The binder, an antibody Fv, covered a patch of strands and neighbouring loops on a DUF5678 domain-containing protein from Chloroflexota. This surface mixed hydrophobic side chains with acidic ones and exposed backbone. Nothing was measured: both the structures and the effects described here were predicted by computer.

Target sequence: MAKPAAQKKTIVEPDLTPYAGRWVAIVRGAITGVGASEQDARLASKYQRPKEEPSVVFVPEELSKRE

Starting Fv: VH: EVQLVQSGAELKKPGESLKISCKASGYDFTKRSIVWVRQMPGEGLEWMGSIYPKNSKTRYSLSFEGRVTFSVDKSTTTAYLQWSSLKVSDSAIYYCARNVVLSRYLVYFDPWGQGTLVTVSS VL: DIVMTQSPSSLSASVGDRVTITCRASQSIHQLLNWYQQKPGKAPKVLIYAANILLSGIPSRFSGSGSGSHFTLTISSLQPEDFATYYCQETSDSPGVTFGQGTKVEIK

Predicted complex (target, then binder):
Amino acid sequence: MAKPAAQKKTIVEPDLTPYAGRWVAIVRGAITGVGASEQDARLASKYQRPKEEPSVVFVPEELSKRE
Amino acid sequence: EVQLVQSGAELKKPGESLKISCKASGYDFTKRSIVWVRQMPGEGLEWMGSIYPKNSKTRYSLSFEGRVTFSVDKSTTTAYLQWSSLKVSDSAIYYCARNVVLSRYLVYFDPWGQGTLVTVSS
Amino acid sequence: DIVMTQSPSSLSASVGDRVTITCRASQSIHQLLNWYQQKPGKAPKVLIYAANILLSGIPSRFSGSGSGSHFTLTISSLQPEDFATYYCQETSDSPGVTFGQGTKVEIK
């Protein structure tokens, strides 16, 4: 197991706020693609990182909920 | 390093009051909510609610509203969970955690405190 | 209120096994689901957010999939340190969240 103090210096997950309403592809904590659809984001990521499979997420705007 | 260190185990009787603490370090305490989570013996995790230290804004789960109070002390970067009158059914482990926000709704709890065991028995 | 249901409630497995745990939401939550691991006597630790994004430092044998109302956590080759209870968590009504009831993974 890594030491608690050593893990504090690991790059934190990216801020996704700028991408609200779009799809974002992520590889090892880095944004590698952005698109209007899941496939567009995945393809953009594959162009930059052809050997790696991204995780792709839709960044929500407001979901019809109270805050 | 980001840490949340909780106060020690408590043994109480029904009807007594209690205030337990969660000391945060290693980040700007005012920029992230602290959440409280209950875990009853042998059971799963229950979100109790959250408090935003900058302005002390709270949100309570319907199950806990009116039963507990959250507060913070910004000068000591400490969050508190308190009961005015404990019941035996309050016996549980109570965790605090930092709410990490990557965007609207894309959130998770990291890190967690080590937990505070509260035992309430006659 | 959103109900999160995990299955199975418990399972026994051997080191090296492929383990799959499921989590179902009572309504669509898109990809707004996290996975946590809790070892006995320890606080939970986040493994995955947004259904399929692995946190830094989490071993690649852990993976998540799903969207809508059906989600899975897979451990491709179970290690001794993976015996724990796993919880899903929905965040679609953040700051309000709901945890699943947990799945205990035990040594066979």
């Amino acid at each position: 197991m890594a030491k608690p103090a050593a893990q504090k210096k690991t790059i934190v997950e990216p801020d996704l706020t700028p991408y609200a309403g779009r799809w974002v592809a992520i590889v090892r904590g880095a944004i590698t693609g952005v698109g209007a659809s899941e496939q567009d984001a995945r393809l953009a990521s594959k162009y930059q990182r052809p050997k790696e499979e991204p995780s792709v997420v839709f960044v929500p705007e407001e979901l019809s909920k109270r805050e | 390093e980001v840490q949340l260190v909780q106060s020690g185990a408590e043994l109480k009787k029904p009807g007594e009051s209690l205030k337990i603490s969660c000391k945060a370090s290693g980040y700007d305490f005012t920029k992230r909510s602290i959440v409280w989570v209950r875990q009853m013996p042998g059971e799963g995790l229950e979100w109790m609610g959250s408090i935003y230290p900058k302005n002390s804004k709270t949100r309570y789960s319907l199950s806990f509203e009116g039963r507990v109070t959250f507060s913070v002390d910004k000068s000591t970067t400490t969050a508190y969970l308190q009961w005015s009158s404990l019941k035996v059914s309050d016996s549980a482990i109570y965790y605090c955690a930092r709410n990490v926000v990557l965007s609207r709704y894309l959130v998770y709890f990291d890190p967690w405190g080590q937990g505070t065991l509260v035992t309430v028995s006659s | 209120d959103i109900v999160m249901t995990q299955s199975p409630s418990s399972l026994s497995a051997s080191v090296g096994d492929r383990v799959t745990i499921t989590c179902r939401a009572s309504q669509s939550i898109h990809q707004l689901l996290n996975w946590y691991q809790q070892k006995p006597g320890k606080a939970p630790k986040v493994l995955i957010y947004a259904a399929n994004i692995l946190l830094s430092g989490i071993p690649s044998r852990f993976s998540g999939s799903g969207s809508g109302s059906h989600f899975t956590l897979t451990i491709s080759s179970l290690q001794p340190e993976d015996f724990a209870t796993y919880y899903c968590q929905e965040t679609s009504d953040s700051p309000g969240v709901t945890f699943g009831q947990g799945t205990k993974v035990e040594i066979k």

Binder residues carry H: or L: for the heavy or light chain, and target residues have no prefix. Numbering runs sequentially along each chain. Each mutant was made from, and compared with, the best design so far, called the baseline.

## Mutant 1: L:I53K

In CDR-L2, L:I53 rested against I26, S55 and V57 on the target's strands. With lysine, predicted affinity was far lower, and no reliable binding mode emerged. A charged side chain probably suited this largely hydrophobic patch poorly, and isoleucine stayed.

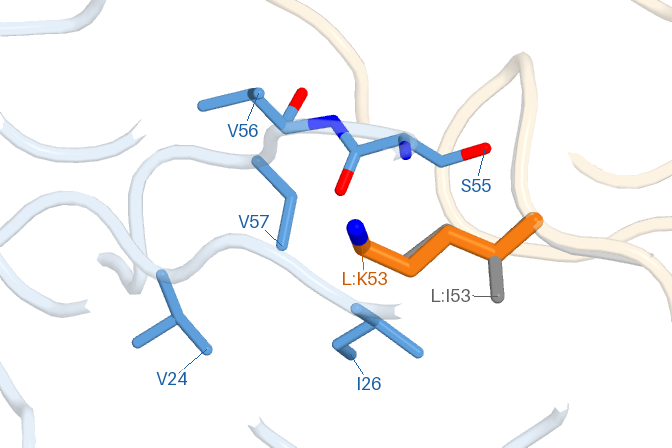
L:I53K laid onto the earlier pose near I26, S55 and V57, with the old side chain gray, the new one orange and target residues blue. Here and below, any dashes link polar atoms that lie close in one sampled model; a bond that most other predictions lack is treated as absent in the text.

## Mutant 2: H:L106I

H:L106, in CDR-H3, contacted V57, V59 and P60. The mutant ranked better and became the baseline. Isoleucine kept V59 and P60 but exchanged V57 for L16. Branching closer to the backbone may have fitted this hydrophobic surface better at the same size.

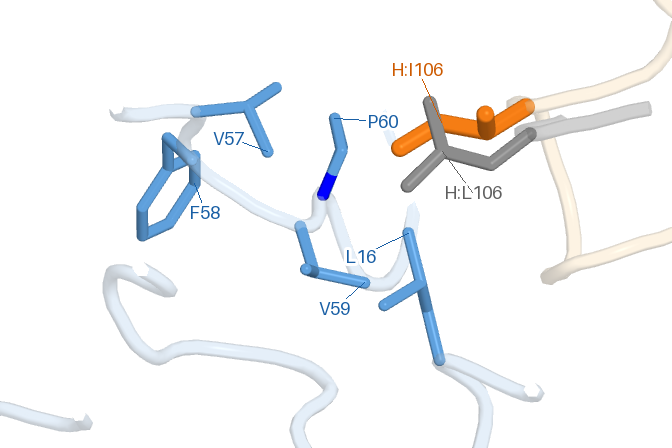
H:L106I with L16, V57, V59 and P60.

## Mutant 3: L:D93S

L:D93 of CDR-L3 formed a salt bridge with R66, near the target's C-terminus. The ranking was essentially unchanged, so the replacement was not kept. Serine made no lasting contact, suggesting that the bridge had contributed little.

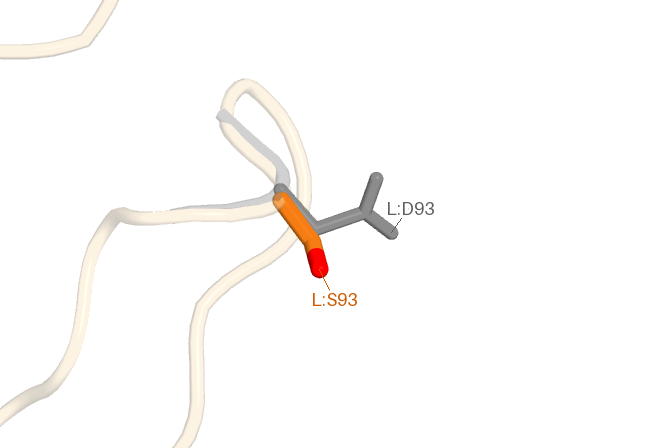
L:D93S, with the old binder laid onto the new pose and no target residue close enough to draw.

## Mutant 4: H:Y105L

H:Y105 in CDR-H3 lay against P60, E62 and L63, hydrogen bonding to E62 and the backbone of L63. Computed binding went up, and leucine was carried forward.

Leucine itself only grazed P60, but other contacts changed. H:R104 gained a hydrogen bond to the E61 backbone, H:S103 reached T17, and H:V2 formed a backbone bond with K9. Lost were the H:L102 bond to T17 and the contacts of H:I106 with V59 and L:L32 with P60. Removing the bulky ring perhaps let the loop settle more favorably.

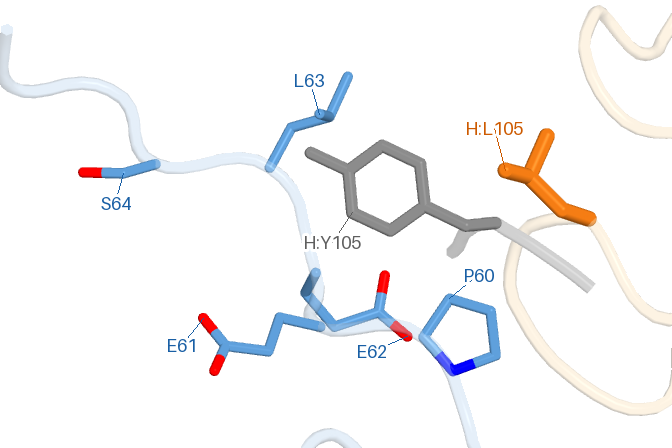
H:Y105L beside P60, E61, E62 and L63.

## Mutant 5: H:P111T

At the base of CDR-H3, H:P111 touched Q7 and K9 near the target's N-terminus. The mutant ranked higher and became the baseline. Threonine had no persistent contact, the pose shifted, and H:V2, H:D110 and H:W112 lost their links to Q7 or K9. These losses did not explain the gain, though releasing proline's backbone constraint may have helped.

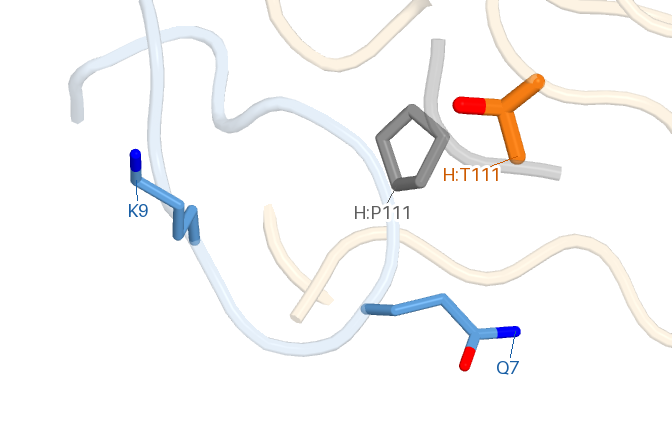
H:P111T with Q7 and K9.

## Mutant 6: L:S56D

L:S56 in CDR-L2 made a backbone hydrogen bond to E13. The predicted effect was strongly negative, leaving no trustworthy pose. Aspartate beside a glutamate probably introduced repulsion, and serine was retained.

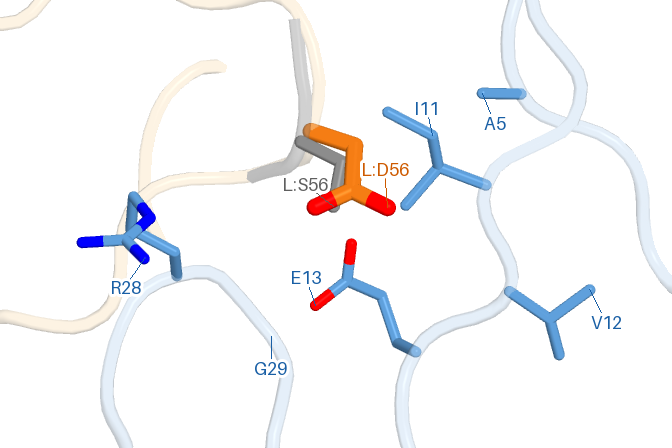
L:S56D laid onto the earlier pose near I11, V12, E13 and R28.

## Mutant 7: H:V100L

H:V100, in CDR-H3, had no regular contact with the target. The mutant ranked far worse and was dropped. Its placement was uncertain, and no lost contact of valine explained this; the larger side chain may have disturbed the loop's shape.

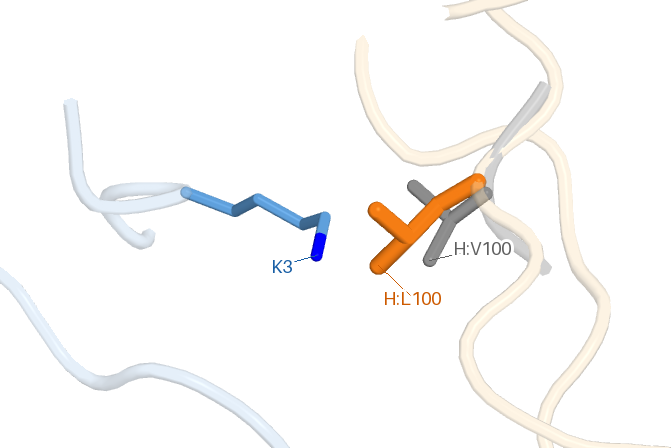
H:V100L laid onto the earlier pose near K3.

## Mutant 8: H:G26K

H:G26 of CDR-H1 had no consistent partner on the target. Predicted affinity stayed about level, and the baseline stood. Lysine merely brushed T10, probably too peripheral a contact to matter.

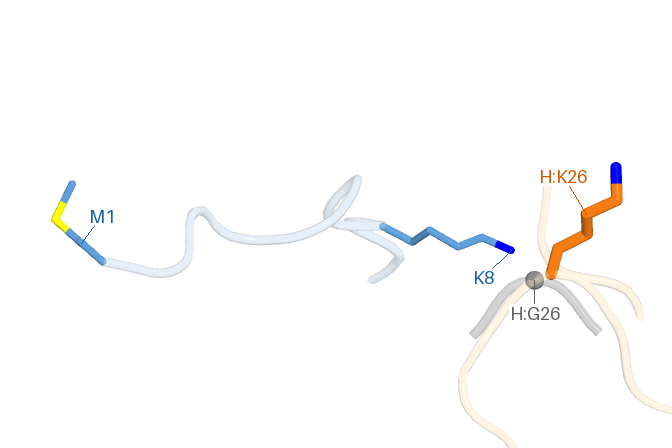
H:G26K with M1 and K8.

## Mutant 9: L:L32P

By this stage L:L32, in CDR-L1, touched P60 only lightly. Computed binding fell steeply with proline, which was discarded. The complex could not be modelled with confidence. Proline restricts the backbone and lacks an amide hydrogen, so it may have distorted the loop carrying L:Q31.

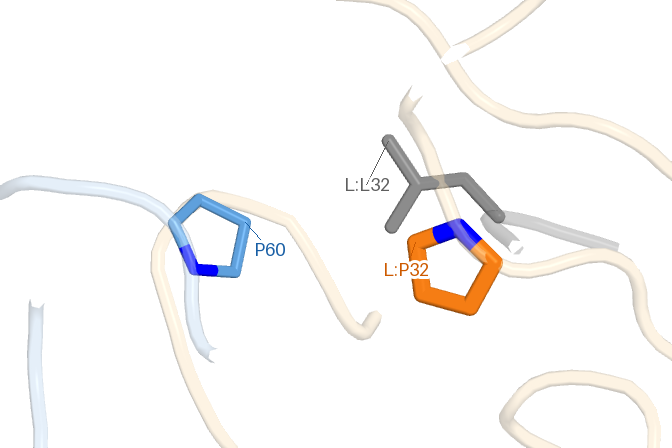
L:L32P laid onto the earlier pose beside P60.

## Mutant 10: L:L55N

L:L55 in CDR-L2 leaned on E13. This mutant ranked much lower, had no dependable pose and was set aside. Glutamate has a nonpolar stem, which leucine probably covered better than the polar asparagine could.

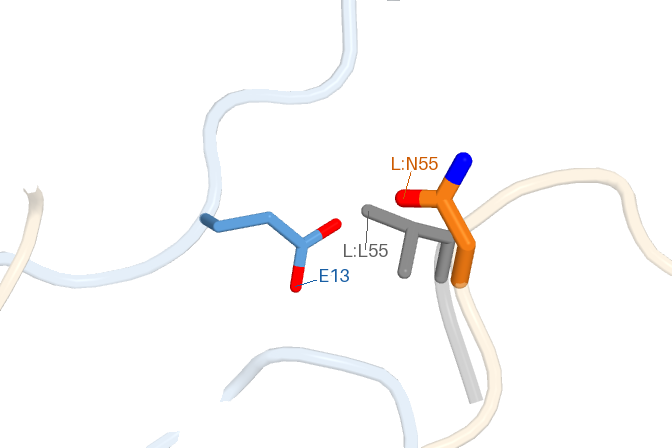
L:L55N laid onto the earlier pose next to E13.

## Mutant 11: H:R104E

H:R104 in CDR-H3 hydrogen bonded to the E61 backbone and lay against L63. Predicted affinity was much lower with glutamate, so arginine stayed. No convincing pose remained. The replacement removed a hydrogen-bond donor and brought negative charge toward E61 and E62, both plausible costs.

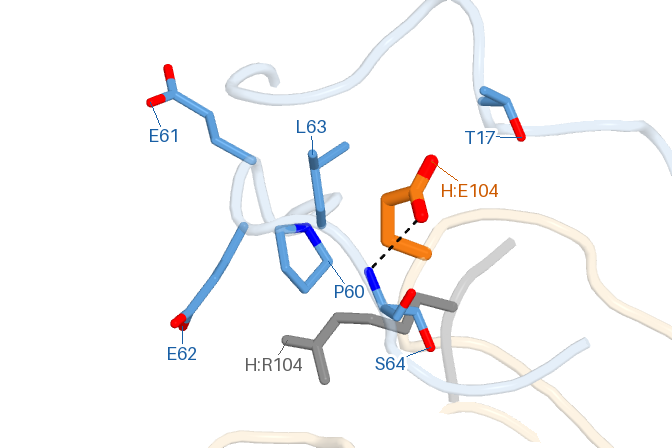
H:R104E with E61, E62 and L63.

## Mutant 12: H:R32H

H:R32 of CDR-H1 held no stable contact with the target. The mutant ranked far lower and was not adopted. Histidine made no stable contact either, while L:Y49 gained a hydrogen bond to E13. The contacts did not account for the drop.

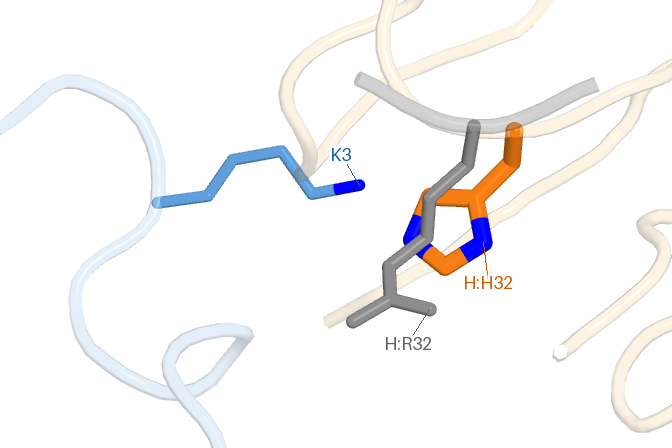
H:R32H with K3.

## Mutant 13: H:R104Q

This replacement put a neutral side chain where arginine had engaged E61 and L63. Its predicted effect was large and negative, and the baseline held. Glutamine touched E62 instead, and L:Y49 again bonded to E13. Avoiding a negative charge was apparently not enough; arginine's reach or positive charge seemed to matter.

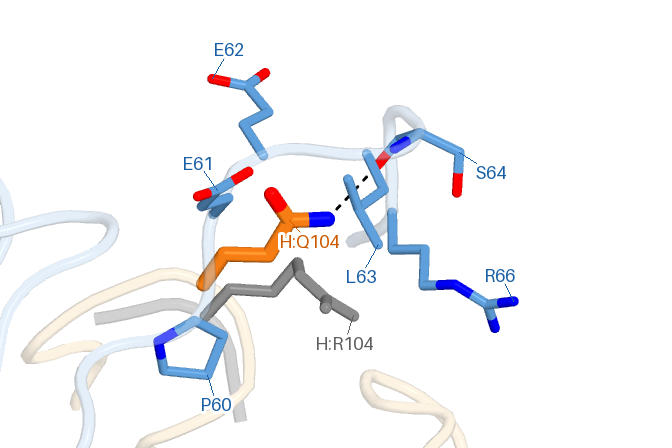
H:R104Q among E61, E62, L63 and R66.

## Mutant 14: L:L54F

L:L54, in CDR-L2, only skimmed E13. With phenylalanine the design ranked far worse, and leucine was kept. The ring also skimmed E13, but L:Q31 lost its bond to the F58 backbone. The added bulk may have displaced nearby light-chain loops.

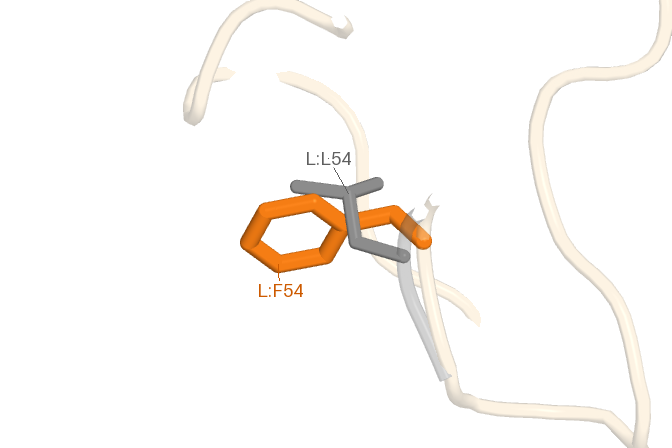
L:L54F, with no target residue close enough to draw.

## Mutant 15: L:Q31W

L:Q31 in CDR-L1 hydrogen bonded to the backbone of V56 and F58 and touched V57. Computed binding went down sharply, no credible pose was found, and the mutant was dropped. Tryptophan probably could not reproduce the amide's paired bonds and may have crowded the strand.

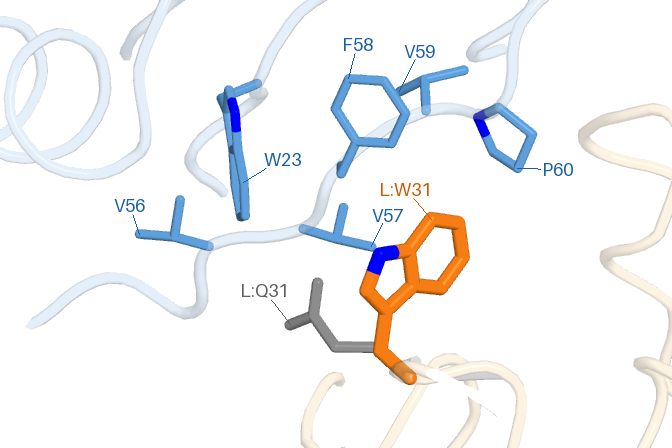
L:Q31W laid onto the earlier pose near W23, V56, V57 and F58.

## Mutant 16: H:R32A

Here H:R32, which lacked a regular target partner, was trimmed to alanine. Predicted affinity was far lower, and arginine remained. Alanine also had no regular partner, and the pose moved. H:Y52 reached E67, but H:S103 lost T17, L:Q31 lost its F58 bond, and L:N52 stopped resting on S55. Since histidine also fared badly, arginine may have acted indirectly, through loop structure or overall charge.

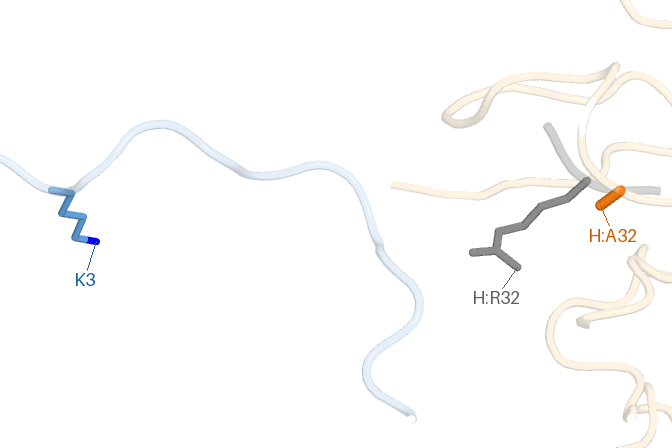
H:R32A with K3.

## Mutant 17: H:R104S

A small polar side chain replaced the arginine that reached E61 and L63. The mutant ranked much worse and was not kept. As with glutamine, serine touched E62 and L:Y49 bonded to E13. All three replacements tried here lacked arginine's length and positive charge, so either could have been responsible.

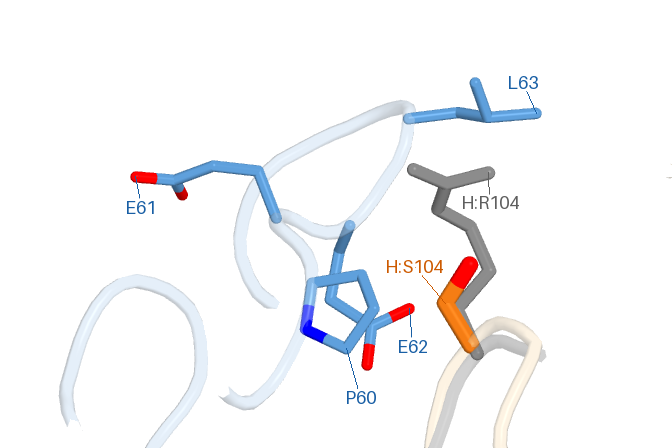
H:R104S beside P60, E61, E62 and L63.

## The final design

The best design was mutant 5, carrying H:Y105L+H:L106I+H:P111T. It ranked far better than the start, with a confidently predicted interface.

Final Fv: VH: EVQLVQSGAELKKPGESLKISCKASGYDFTKRSIVWVRQMPGEGLEWMGSIYPKNSKTRYSLSFEGRVTFSVDKSTTTAYLQWSSLKVSDSAIYYCARNVVLSRLIVYFDTWGQGTLVTVSS VL: DIVMTQSPSSLSASVGDRVTITCRASQSIHQLLNWYQQKPGKAPKVLIYAANILLSGIPSRFSGSGSGSHFTLTISSLQPEDFATYYCQETSDSPGVTFGQGTKVEIK

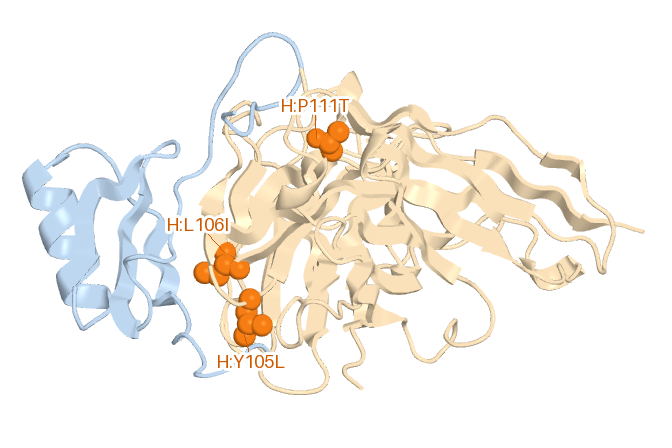
The whole final complex, with the target pale blue, the binder pale orange and side chains that differ from the start as orange spheres.

## What the target wants

On the strands, the predictions favored a hydrophobic side chain at L:53 against I26 and V57, and glutamine at L:31 to bond with the backbone of V56 and F58. L:A50 and L:N52 completed this patch. Around E13, they favored leucine at L:55 and an uncharged serine at L:56, alongside L:Y49.

CDR-H3 carried the rest. H:L102 bonded backbone to backbone with L16 and T17, with H:S103 resting on both. The predictions preferred aliphatic residues near P60, leucine at H:105 and isoleucine at H:106, and a long, positive arginine at H:104 beside the acidic E61 and E62. Threonine outranked proline at H:111, while the salt bridge to R66 and the contacts with Q7 and K9 appeared dispensable.

The predictions disfavored charge on the hydrophobic strand patch, acids near E13 or E61, proline at L:32, and extra bulk at L:31, L:54 or H:100. They also favored keeping H:R32 and H:V100, a reminder that a residue with little target contact is not necessarily free to change.